Substitutions in a minibinder against a HEPN domain-containing protein

The target is a MAE-28990/MAE-18760-like HEPN domain-containing protein from Pseudomonadota, modeled with this sequence: MNVLIQGFQERLAEVDAYLAFLSDMELRAQHGPPRLDGVEHPISAQQQRILYSSVYLQLYNLVESTMTRCIEAVTEAAKEGNRWKPSDLSESLRREWVRTIARTHEDLNADNRLHNAFLLCDHLVASLPVAEFNIEKGGGGNWDDQAIEAISKRLGFELVVSQSVYSDIKRRFQDDLGPLSLVKQLRNRLAHGSISFAQCAEDVTVARLLELKEKTVAYLHEVVACFNAYIEGFEYLHPDRRPA

The starting design is a 68-residue minibinder: SDDDSWLSPELEARIAAARARAGGRATRPDLSPPLMDRLLRRTLRLIDELDEEDAAWRSGRGRRRDDR

A model of the two together, with the target as the first chain:
């Protein structure tokens, strides 16, 4: 619980420190080209644009690391000290356990699938605990608001997000995309080289980047709270097995 | 229906009874052939459902199929 919030806050603090630096630089740029003390050449407009566009990578890193930690917290709860057997899991988590053992996220031949079915049966008959458990997202690190909603439904819960935060995430922010879809798209284009860092930040202001960060962070904060409530409520367990 | 689920309460109870009869001496208690066939058949059905879901995920998400 605390570790999940702490990890989110640590990554958020890094993004905030970077944006504070950009805010100071943009303010100084209003009074002439900014420069580092003791350096004769100024920080060029191209260097400034590269620094601005790096925010998209940092925001995407915040989204992905937050979701990775949330999913890991669920799997660690389900495995906790060999406390739970597969039959103790919720219907949704039983399916995730079967995915893990049968490796259904891989394209296996029929003989291997039958072998894995026997492994599942042997595990159940022997009453062995949930020791191997992984939740494979399937999307390969393409997190946006739709992917986050899909994973919550796959885990057996609906995200409960305040109206204003939900509206901000679903409303178009730029290029007919909402905030998280925009961050994902720009990160992919920057990483694959279909846009340069300087081109990506053309006409971008710190105020605009701050707005994007605020909407992204508000959503992630509420997503983390939903995952915490899911874990604290033992919603990963069958209702009959949940502690009081 | 819930009676057709992978691990119905009745199926779980019969497996537990078989385990109790083994007294913990075997690494795997013997199930009657009809009970084992029932468990395996339900397990394969669930695997087939999940394979279809996961294949649709790979196709709809643009993931490469290099693993074939």
């Amino acid at each position: 619980m605390n570790v999940l919030i702490q990890g989110f806050q640590e990554r958020l603090a890094e993004v905030d420190a970077y944006l504070a630096f950009l805010s100071d630089m943009e303010l100084r740029a209003q009074h002439g080209p900014p420069r580092l003390d003791g350096v004769e050449h100024p920080i060029s407009a191209q260097q400034q644009r590269i620094l601005y566009s790096s925010v998209y990578l940092q925001l995407y890193n915040l989204v992905e690391s937050t979701m990775t930690r949330c999913i890991e917290a669920v799997t660690e709860a389900a495995k906790e000290g060999n406390r739970w057997k597969p039959s103790d899991l919720s219907e949704s988590l039983r399916r995730e356990w079967v995915r893990t053992i049968a490796r259904t996220h891989e394209d296996l031949n029929a003989d291997n699938r039958l072998h894995n079915a026997f492994l599942l049966c042997d595990h159940l008959v022997a009453s062995l605990p949930v020791a191997e458990f992984n939740i494979e997202k399937g999307g390969g690190g393409n997190w946006d608001d739709q992917a986050i909603e899909a994973i919550s439904k796959r885990l057996g819960f609906e995200l409960v997000v305040s109206q204003s935060v939900y509206s901000d995430i679903k409303r178009r922010f730029q290029d007919d995309l909402g905030p998280l879809s925009l961050v994902k798209q720009l990160r992919n284009r920057l990483a694959h080289g279909s846009i340069s860092f300087a081109q990506c930040a053309e006409d971008v202001t710190v105020a605009r980047l701050l707005e994007l960060k605020e909407k992204t962070v508000a959503y992630l904060h509420e997503v983390v709270a939903c995952f915490n409530a899911y874990i604290e409520g033992f919603e990963y367990l069958h209702p009959d097995r949940r502690p009081a | 229906s819930d009676d057709d689920s992978w691990l119905s309460p009745e199926l779980e109870a019969r497996i537990a009874a078989a385990r109790a009869r083994a007294g913990g001496r075997a690494t795997r208690p013997d199930l009657s052939p009809p009970l084992m066939d029932r468990l395996l058949r339900r397990t394969l059905r669930l695997i087939d459902e999940l394979d279809e879901e996961d294949a649709a995920w790979r196709s709809g998400r643009g993931r490469r199929r290099d693993d074939r």

The site is mostly helical. Target Val98, Ala117, Phe118, Leu120, Cys121, Leu124 and Val125 form a largely nonpolar surface, bordered by Arg94, Arg95, Arg99, Arg113, Asp122 and a loop carrying Thr104 and His105. The binder lays its second helix along this surface, with further contacts from its first helix and loops. All structures here are computed, so each effect on binding is a prediction rather than a measurement.

Each variant is made from, and compared with, the template, meaning the best design so far. Substitutions are always in the binder, and residues numbered above 68 belong to the target.

Variant 1 changes Leu44 to Ala and Glu53 to Gln, both in the second helix. Leu44 rests against target Leu114 and Ala117, while Glu53 forms salt bridges with Arg95 and Arg99. Predicted affinity falls sharply. The binder can no longer be placed reliably, so its new contacts are unknown. Lost nonpolar bulk, lost charge pairing or both could be responsible.

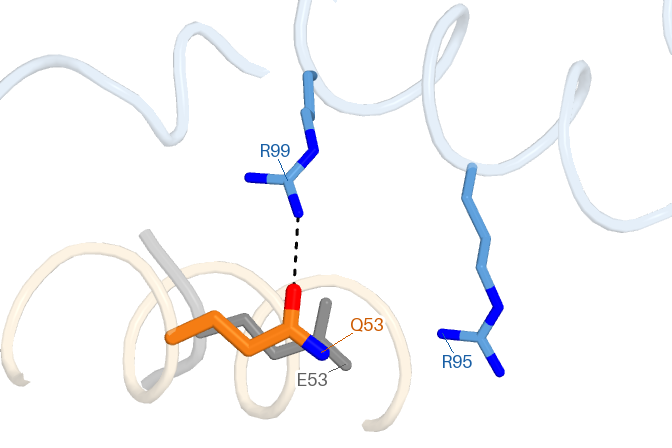
Glu53 to Gln is shown with target Arg95 and Arg99, the old side chain in gray, the new one in orange and target residues in blue. Dashes in these pictures mark polar contacts in a single prediction; the description keeps to bonds found in a majority of the models.

Variant 2 combines Trp6 to Arg with Asp51 to Ala. Trp6, in the N-terminal loop, lies against target Arg94, Trp97, Val98 and Leu124. Asp51, in the second helix, touches Thr104 and pairs with Arg113. Predicted binding is much weaker. Arg6 finds no stable partner, Ala51 keeps only Thr104, and the binder shifts, losing the contacts of its Leu7 and Glu12. A positive side chain is plausibly a poor replacement for an aromatic ring on a nonpolar patch beside an arginine, although either substitution could contribute.

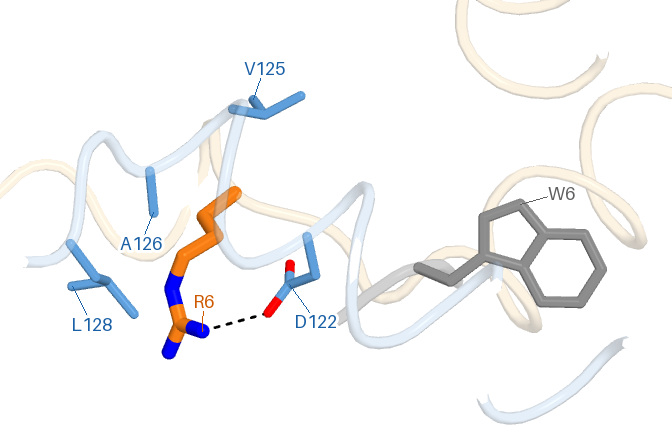
Trp6 to Arg is shown with target Asp122, Val125, Ala126 and Leu128, with the old binder laid onto the new pose.

Variant 3 carries Leu50 to Ala and Asp67 to Asn. Leu50, in the second helix, sits among target Arg95, Val98, Arg99 and Thr104, whereas Asp67 in the tail has no lasting contact. This is expected to be a far weaker binder, and no dependable bound arrangement emerges. The likelier cause is Ala50, which is probably too short to fill the space leucine occupies.

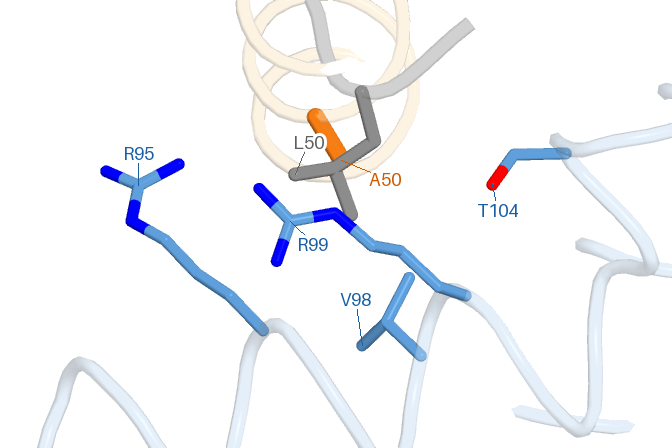
Leu50 to Ala is shown with target Arg95, Val98, Arg99 and Thr104.

Variant 4 pairs Ile15 to Leu with Asp51 to Ala. Ile15, in the first helix, grazes target Leu124 and Val125, and Asp51 meets Thr104 and forms a salt bridge with Arg113. Predicted affinity rises, and this variant becomes the template. Leu15 only brushes Val125, Ala51 sits lightly against Thr104 and Arg113, and binder Arg28 gains contact with Val125. These contacts do not readily explain the gain. They do suggest that the Asp51 salt bridge is dispensable and that Arg6 is the main liability in variant 2.

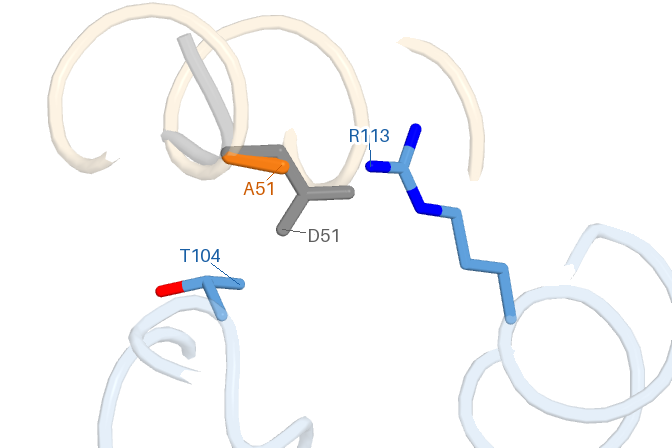
Asp51 to Ala is shown with target Thr104 and Arg113.

Variant 5 changes Trp6 to Arg and Met36 to Tyr. Trp6 occupies its patch around target Trp97, and Met36, in the second helix, contacts Phe118 and Cys121. Predicted affinity falls steeply. Tyr36 keeps those partners, reaches Val125 and hydrogen bonds to Asp122, but Arg6 is disengaged and the binder shifts again. The added tyrosine contacts apparently cannot make up for the missing tryptophan.

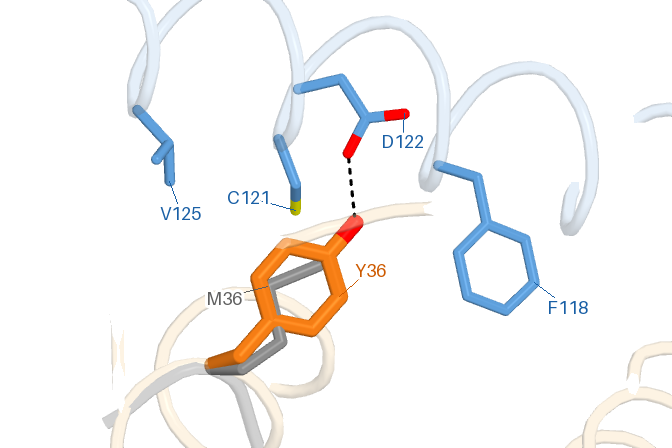
Met36 to Tyr is shown with target Phe118, Cys121, Asp122 and Val125.

Variant 6 introduces Leu50 to Tyr and Arg64 to Gln. Leu50 fills the space between target Arg95, Val98, Arg99 and Thr104, while Arg64 in the tail has no steady partner. Predicted binding is weaker. Tyr50 retains the same neighbors and adds a hydrogen bond to Arg95, yet binder Trp6 loses target Trp97 and binder Leu7 loses Ser87. The larger ring may alter how the helix sits, loosening the N-terminal loop even as binder Asp54 and Trp57 gain contacts.

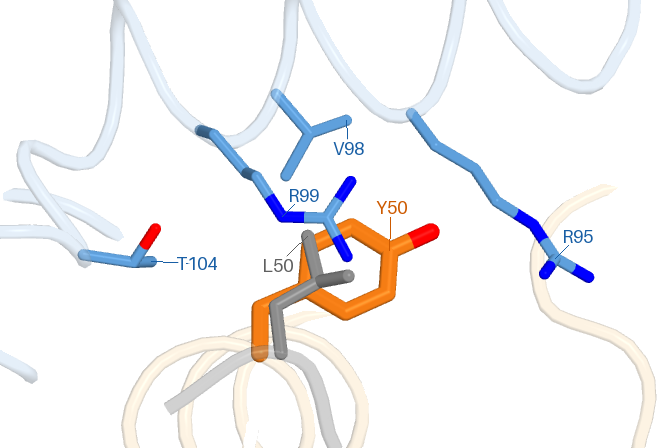
Leu50 to Tyr is shown with target Arg95, Val98, Arg99 and Thr104.

Variant 7 carries Trp6 to Phe and Asp54 to His. Trp6 spans target Arg94, Trp97, Val98 and Leu124. Asp54, in the second helix, pairs with Arg99 and hydrogen bonds to Thr104 and the His105 backbone. The result is expected to be a weaker binder. Phe6 reaches only Val98 and Leu124, and His54 holds only His105. Both the smaller ring and the missing negative charge may matter.

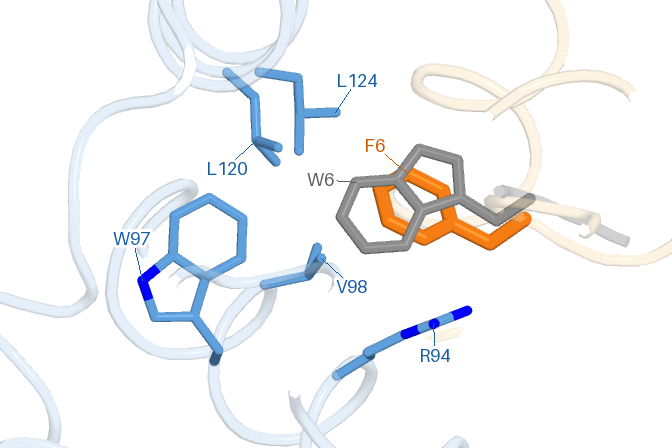
Trp6 to Phe is shown with target Arg94, Trp97, Val98, Leu120 and Leu124.

Variant 8 changes Leu7 to Arg and Arg19 to Ser. Leu7, in the N-terminal loop, nestles against target Ser87, Arg94 and Leu124. Arg19, in the first helix, hydrogen bonds to the backbone of Leu124 and Val125 and touches Ser127. Predicted binding is far weaker, and the binder's position becomes uncertain. Arg7 would bring positive charge close to Arg94, and serine is probably too short to reach the target backbone, but the effects cannot be separated.

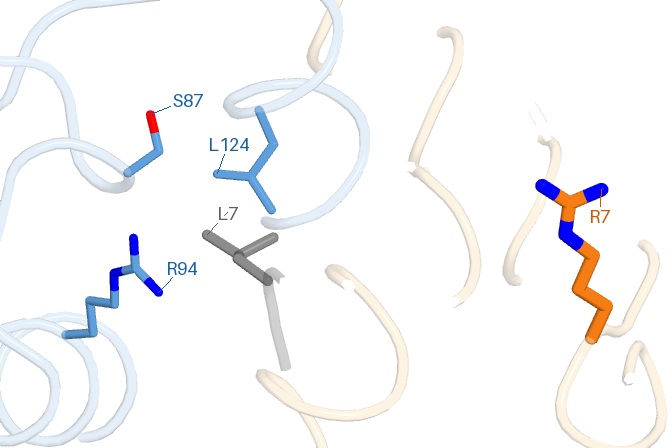
Leu7 to Arg is shown with target Ser87, Arg94 and Leu124, with the variant laid onto the earlier design's pose.

Variant 9 combines Trp6 to Pro with Leu31 to Val. Trp6 covers the patch around target Trp97, and Leu31, in the loop between the helices, touches Val125. There is a large fall in predicted affinity. Val31 preserves its contact, but Pro6 makes none that lasts, and the binder moves, pulling its Leu7 off Ser87 and Leu124. The resemblance to the Arg6 variants suggests that losing the ring is harmful even without added charge.

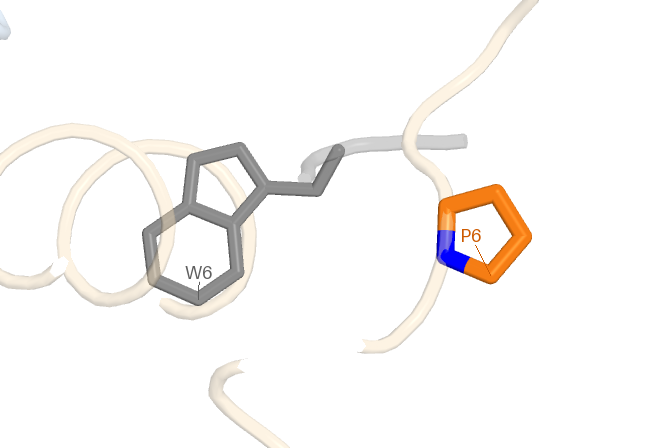
Trp6 to Pro is shown with the old binder laid onto the new pose and no target residue close enough to draw.

Variant 10 joins Leu50 to Tyr with Arg64 to Asn. In the template, Leu50 contacts target Arg95, Val98, Arg99 and Thr104, and Arg64 is unengaged. Predicted affinity falls. Tyr50 keeps those neighbors, Asn64 just grazes Lys184, and binder Trp6 and Leu7 again lose Trp97 and Ser87, respectively. Seeing this pattern with different residues at position 64 points to the tyrosine as the cause.

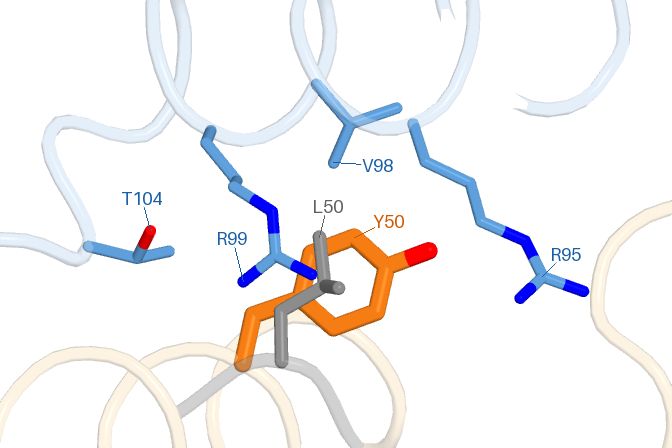
Leu50 to Tyr is shown among target Arg95, Val98, Arg99 and Thr104.

Variant 11 changes Glu12 to Arg and Asp54 to Ser. Glu12, in the first helix, hydrogen bonds to target Ser87 in this template, while Asp54 engages Arg99, Thr104 and His105. Predicted binding weakens. Arg12 lies near the similarly charged Arg94, and Ser54 manages only a hydrogen bond to the Thr104 backbone. Each substitution removes an acid near a target arginine, which probably worsens the charge match.

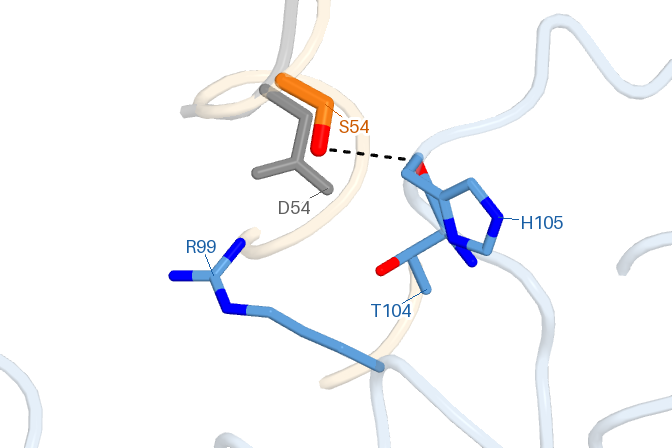
Asp54 to Ser is shown with target Arg99, Thr104 and His105.

Variant 12 carries Arg25 to Glu and Leu44 to Glu. Arg25, in the connecting loop, has no stable contact, and Leu44 rests on target Leu114 and Ala117. Predicted affinity is essentially unchanged, and the template is retained. Glu25 stays free and Glu44 only skims the leucine's partners, while binder Glu12 gains a salt bridge to target Arg241 and binder Met36 loses its contacts. Position 44 appears tolerant, hinting that the loss of Glu53 matters more in variant 1.

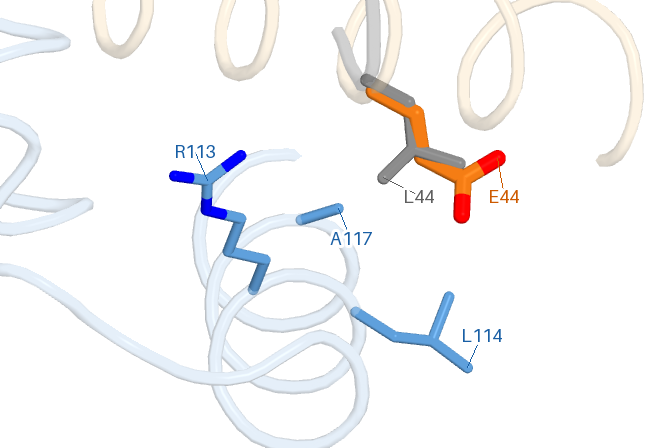
Leu44 to Glu is shown with target Arg113, Leu114 and Ala117.

Variant 13 pairs Leu7 to Lys with Leu50 to Phe. Leu7 touches target Ser87, Arg94 and Leu124, and Leu50 sits in its niche beside Val98. A much weaker binder is expected, and its placement is unresolved. As in variant 8, positive charge at position 7 may be unfavorable near Arg94, and the ring at position 50 may fit poorly, as tyrosine seems to.

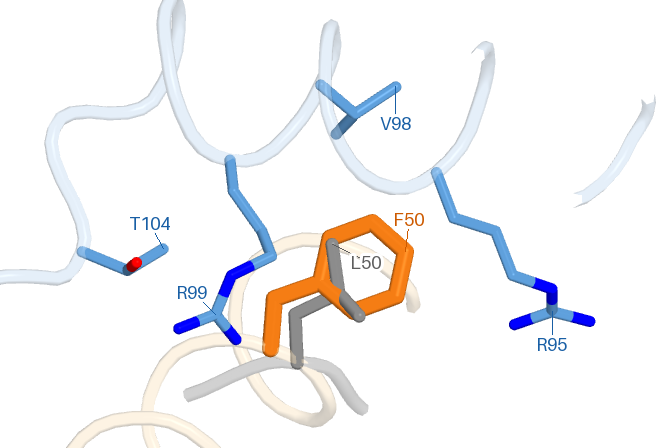
Leu50 to Phe is shown with target Arg95, Val98, Arg99 and Thr104.

Variant 14 changes Pro29 to Trp and Arg61 to Thr. Pro29, in the connecting loop, contacts target Val125, and Arg61, in the tail, contacts Gly139. Predicted binding is stronger, so both substitutions join Leu15 and Ala51 in the template. Neither new side chain holds a steady target contact, although binder Arg28 moves from Val125 to Phe118. Replacing proline might let the loop settle differently, but the contacts leave the gain unexplained.

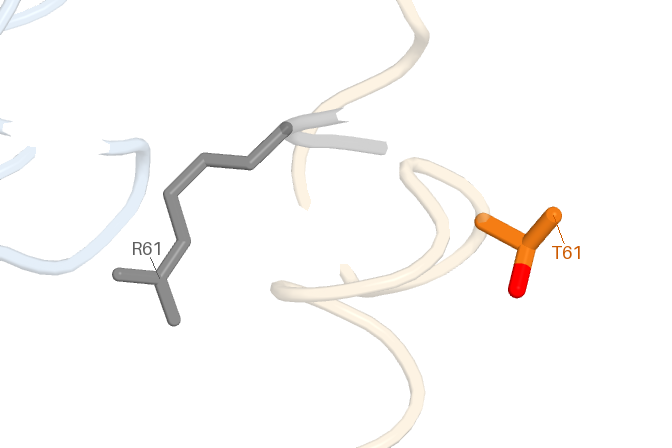
Arg61 to Thr is shown with the old binder laid onto the new pose and no target residue near enough to draw.

Variant 15 introduces Arg25 to Tyr and Leu50 to Thr. Arg25 now touches target Ala126, and Leu50 still meets Arg95, Val98, Arg99 and Thr104. Predicted affinity drops greatly. Tyr25 is disengaged, Thr50 misses Arg95, and binder Trp6 and Glu12 lose Arg94, although binder Trp29 gains contacts around Cys121. The shorter, more polar threonine probably fills the niche poorly, and the change at position 25 may add to the loss.

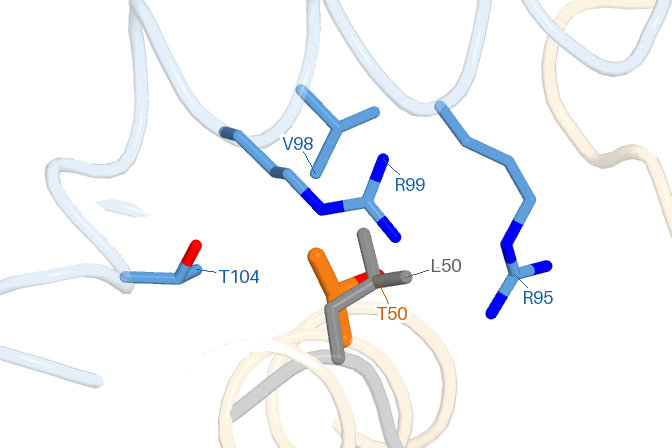
Leu50 to Thr is shown with target Arg95, Val98, Arg99 and Thr104.

Variant 16 combines Leu15 to Phe with Leu50 to Gln. Leu15 lightly touches target Val125, and Leu50 occupies the niche between Arg95 and Thr104. Predicted binding is far weaker. Phe15 settles against Leu124 and Val125, while Gln50 hydrogen bonds to the Arg95 backbone but loses Arg99. Binder Glu12 also parts from Arg94, and binder Arg19 from Leu124. A polar amide seems a poor substitute for leucine here, though the bulkier Phe15 could also disturb the first helix.

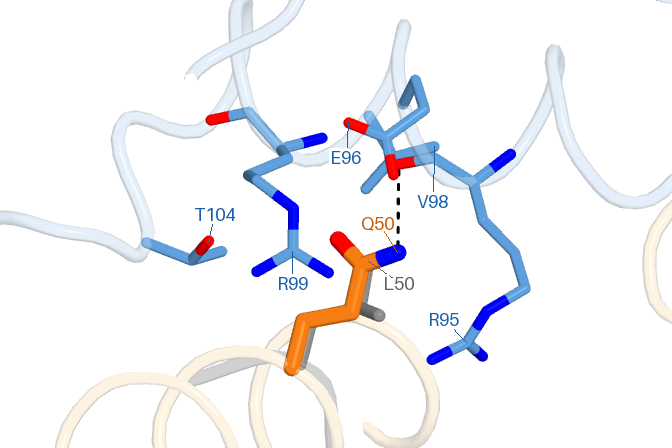
Leu50 to Gln is shown with target Arg95, Glu96, Val98, Arg99 and Thr104.

Variant 17 changes Glu12 to Asn and Arg19 to Pro. Glu12 forms salt bridges with target Arg94 and Arg241, and Arg19 bonds to the backbone of Leu124 and Val125. This variant is expected to be a weaker binder. Asn12 merely brushes Ser87, and Pro19 has no lasting contact. The lost polar interactions are a likely reason, and proline may also distort the first helix.

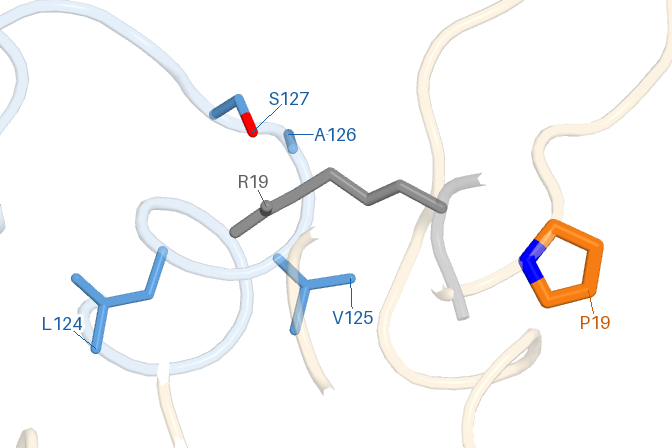
Arg19 to Pro is shown with target Leu124, Val125, Ala126 and Ser127.

The best design overall is variant 14, which carries Ile15 to Leu, Pro29 to Trp, Asp51 to Ala and Arg61 to Thr. Its modeled interface is confident, and its predicted binding is much stronger than that of the start.

Its sequence is: SDDDSWLSPELEARLAAARARAGGRATRWDLSPPLMDRLLRRTLRLIDELAEEDAAWRSGTGRRRDDR

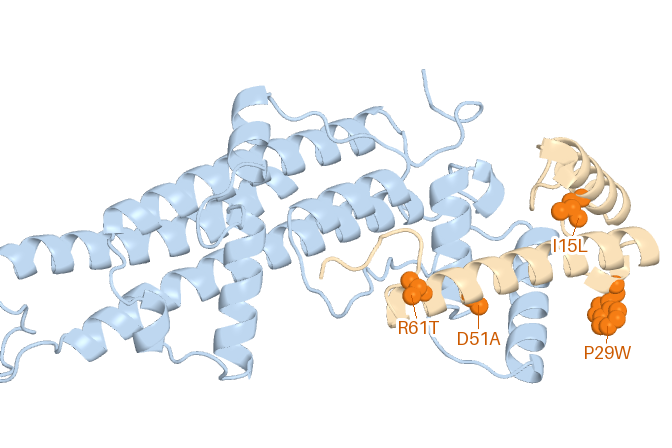
The whole final complex is shown with the target in pale blue, the binder in pale orange and side chains that differ from the start as orange spheres.

For this target, the predictions favor a nonpolar helical face flanked by acidic residues and supported by a hydrophobic N-terminal loop. Because substitutions come in pairs, preferences at single positions are inferences. The clearest are tryptophan at binder position 6, against target Trp97, Val98 and Leu124, and a medium-sized aliphatic side chain, leucine, at position 50. Leucine also appears preferable to a basic residue at position 7. Binder Met36, Leu39, Leu40, Thr43, Leu46 and Ile47 supply much of the remaining helical contact, though most are untested.

Around that core, the predictions favor acids at binder positions 12, 53 and 54, facing target Arg94, Arg95 and Arg99, and arginine at position 19 to reach the backbone of Leu124 and Val125. Position 51 needs no acid, and position 44 seems permissive. The changes to avoid are removing the ring at position 6, placing positive charge near target Arg94, and making position 50 smaller, polar or aromatic, even when the replacement offers a new hydrogen bond.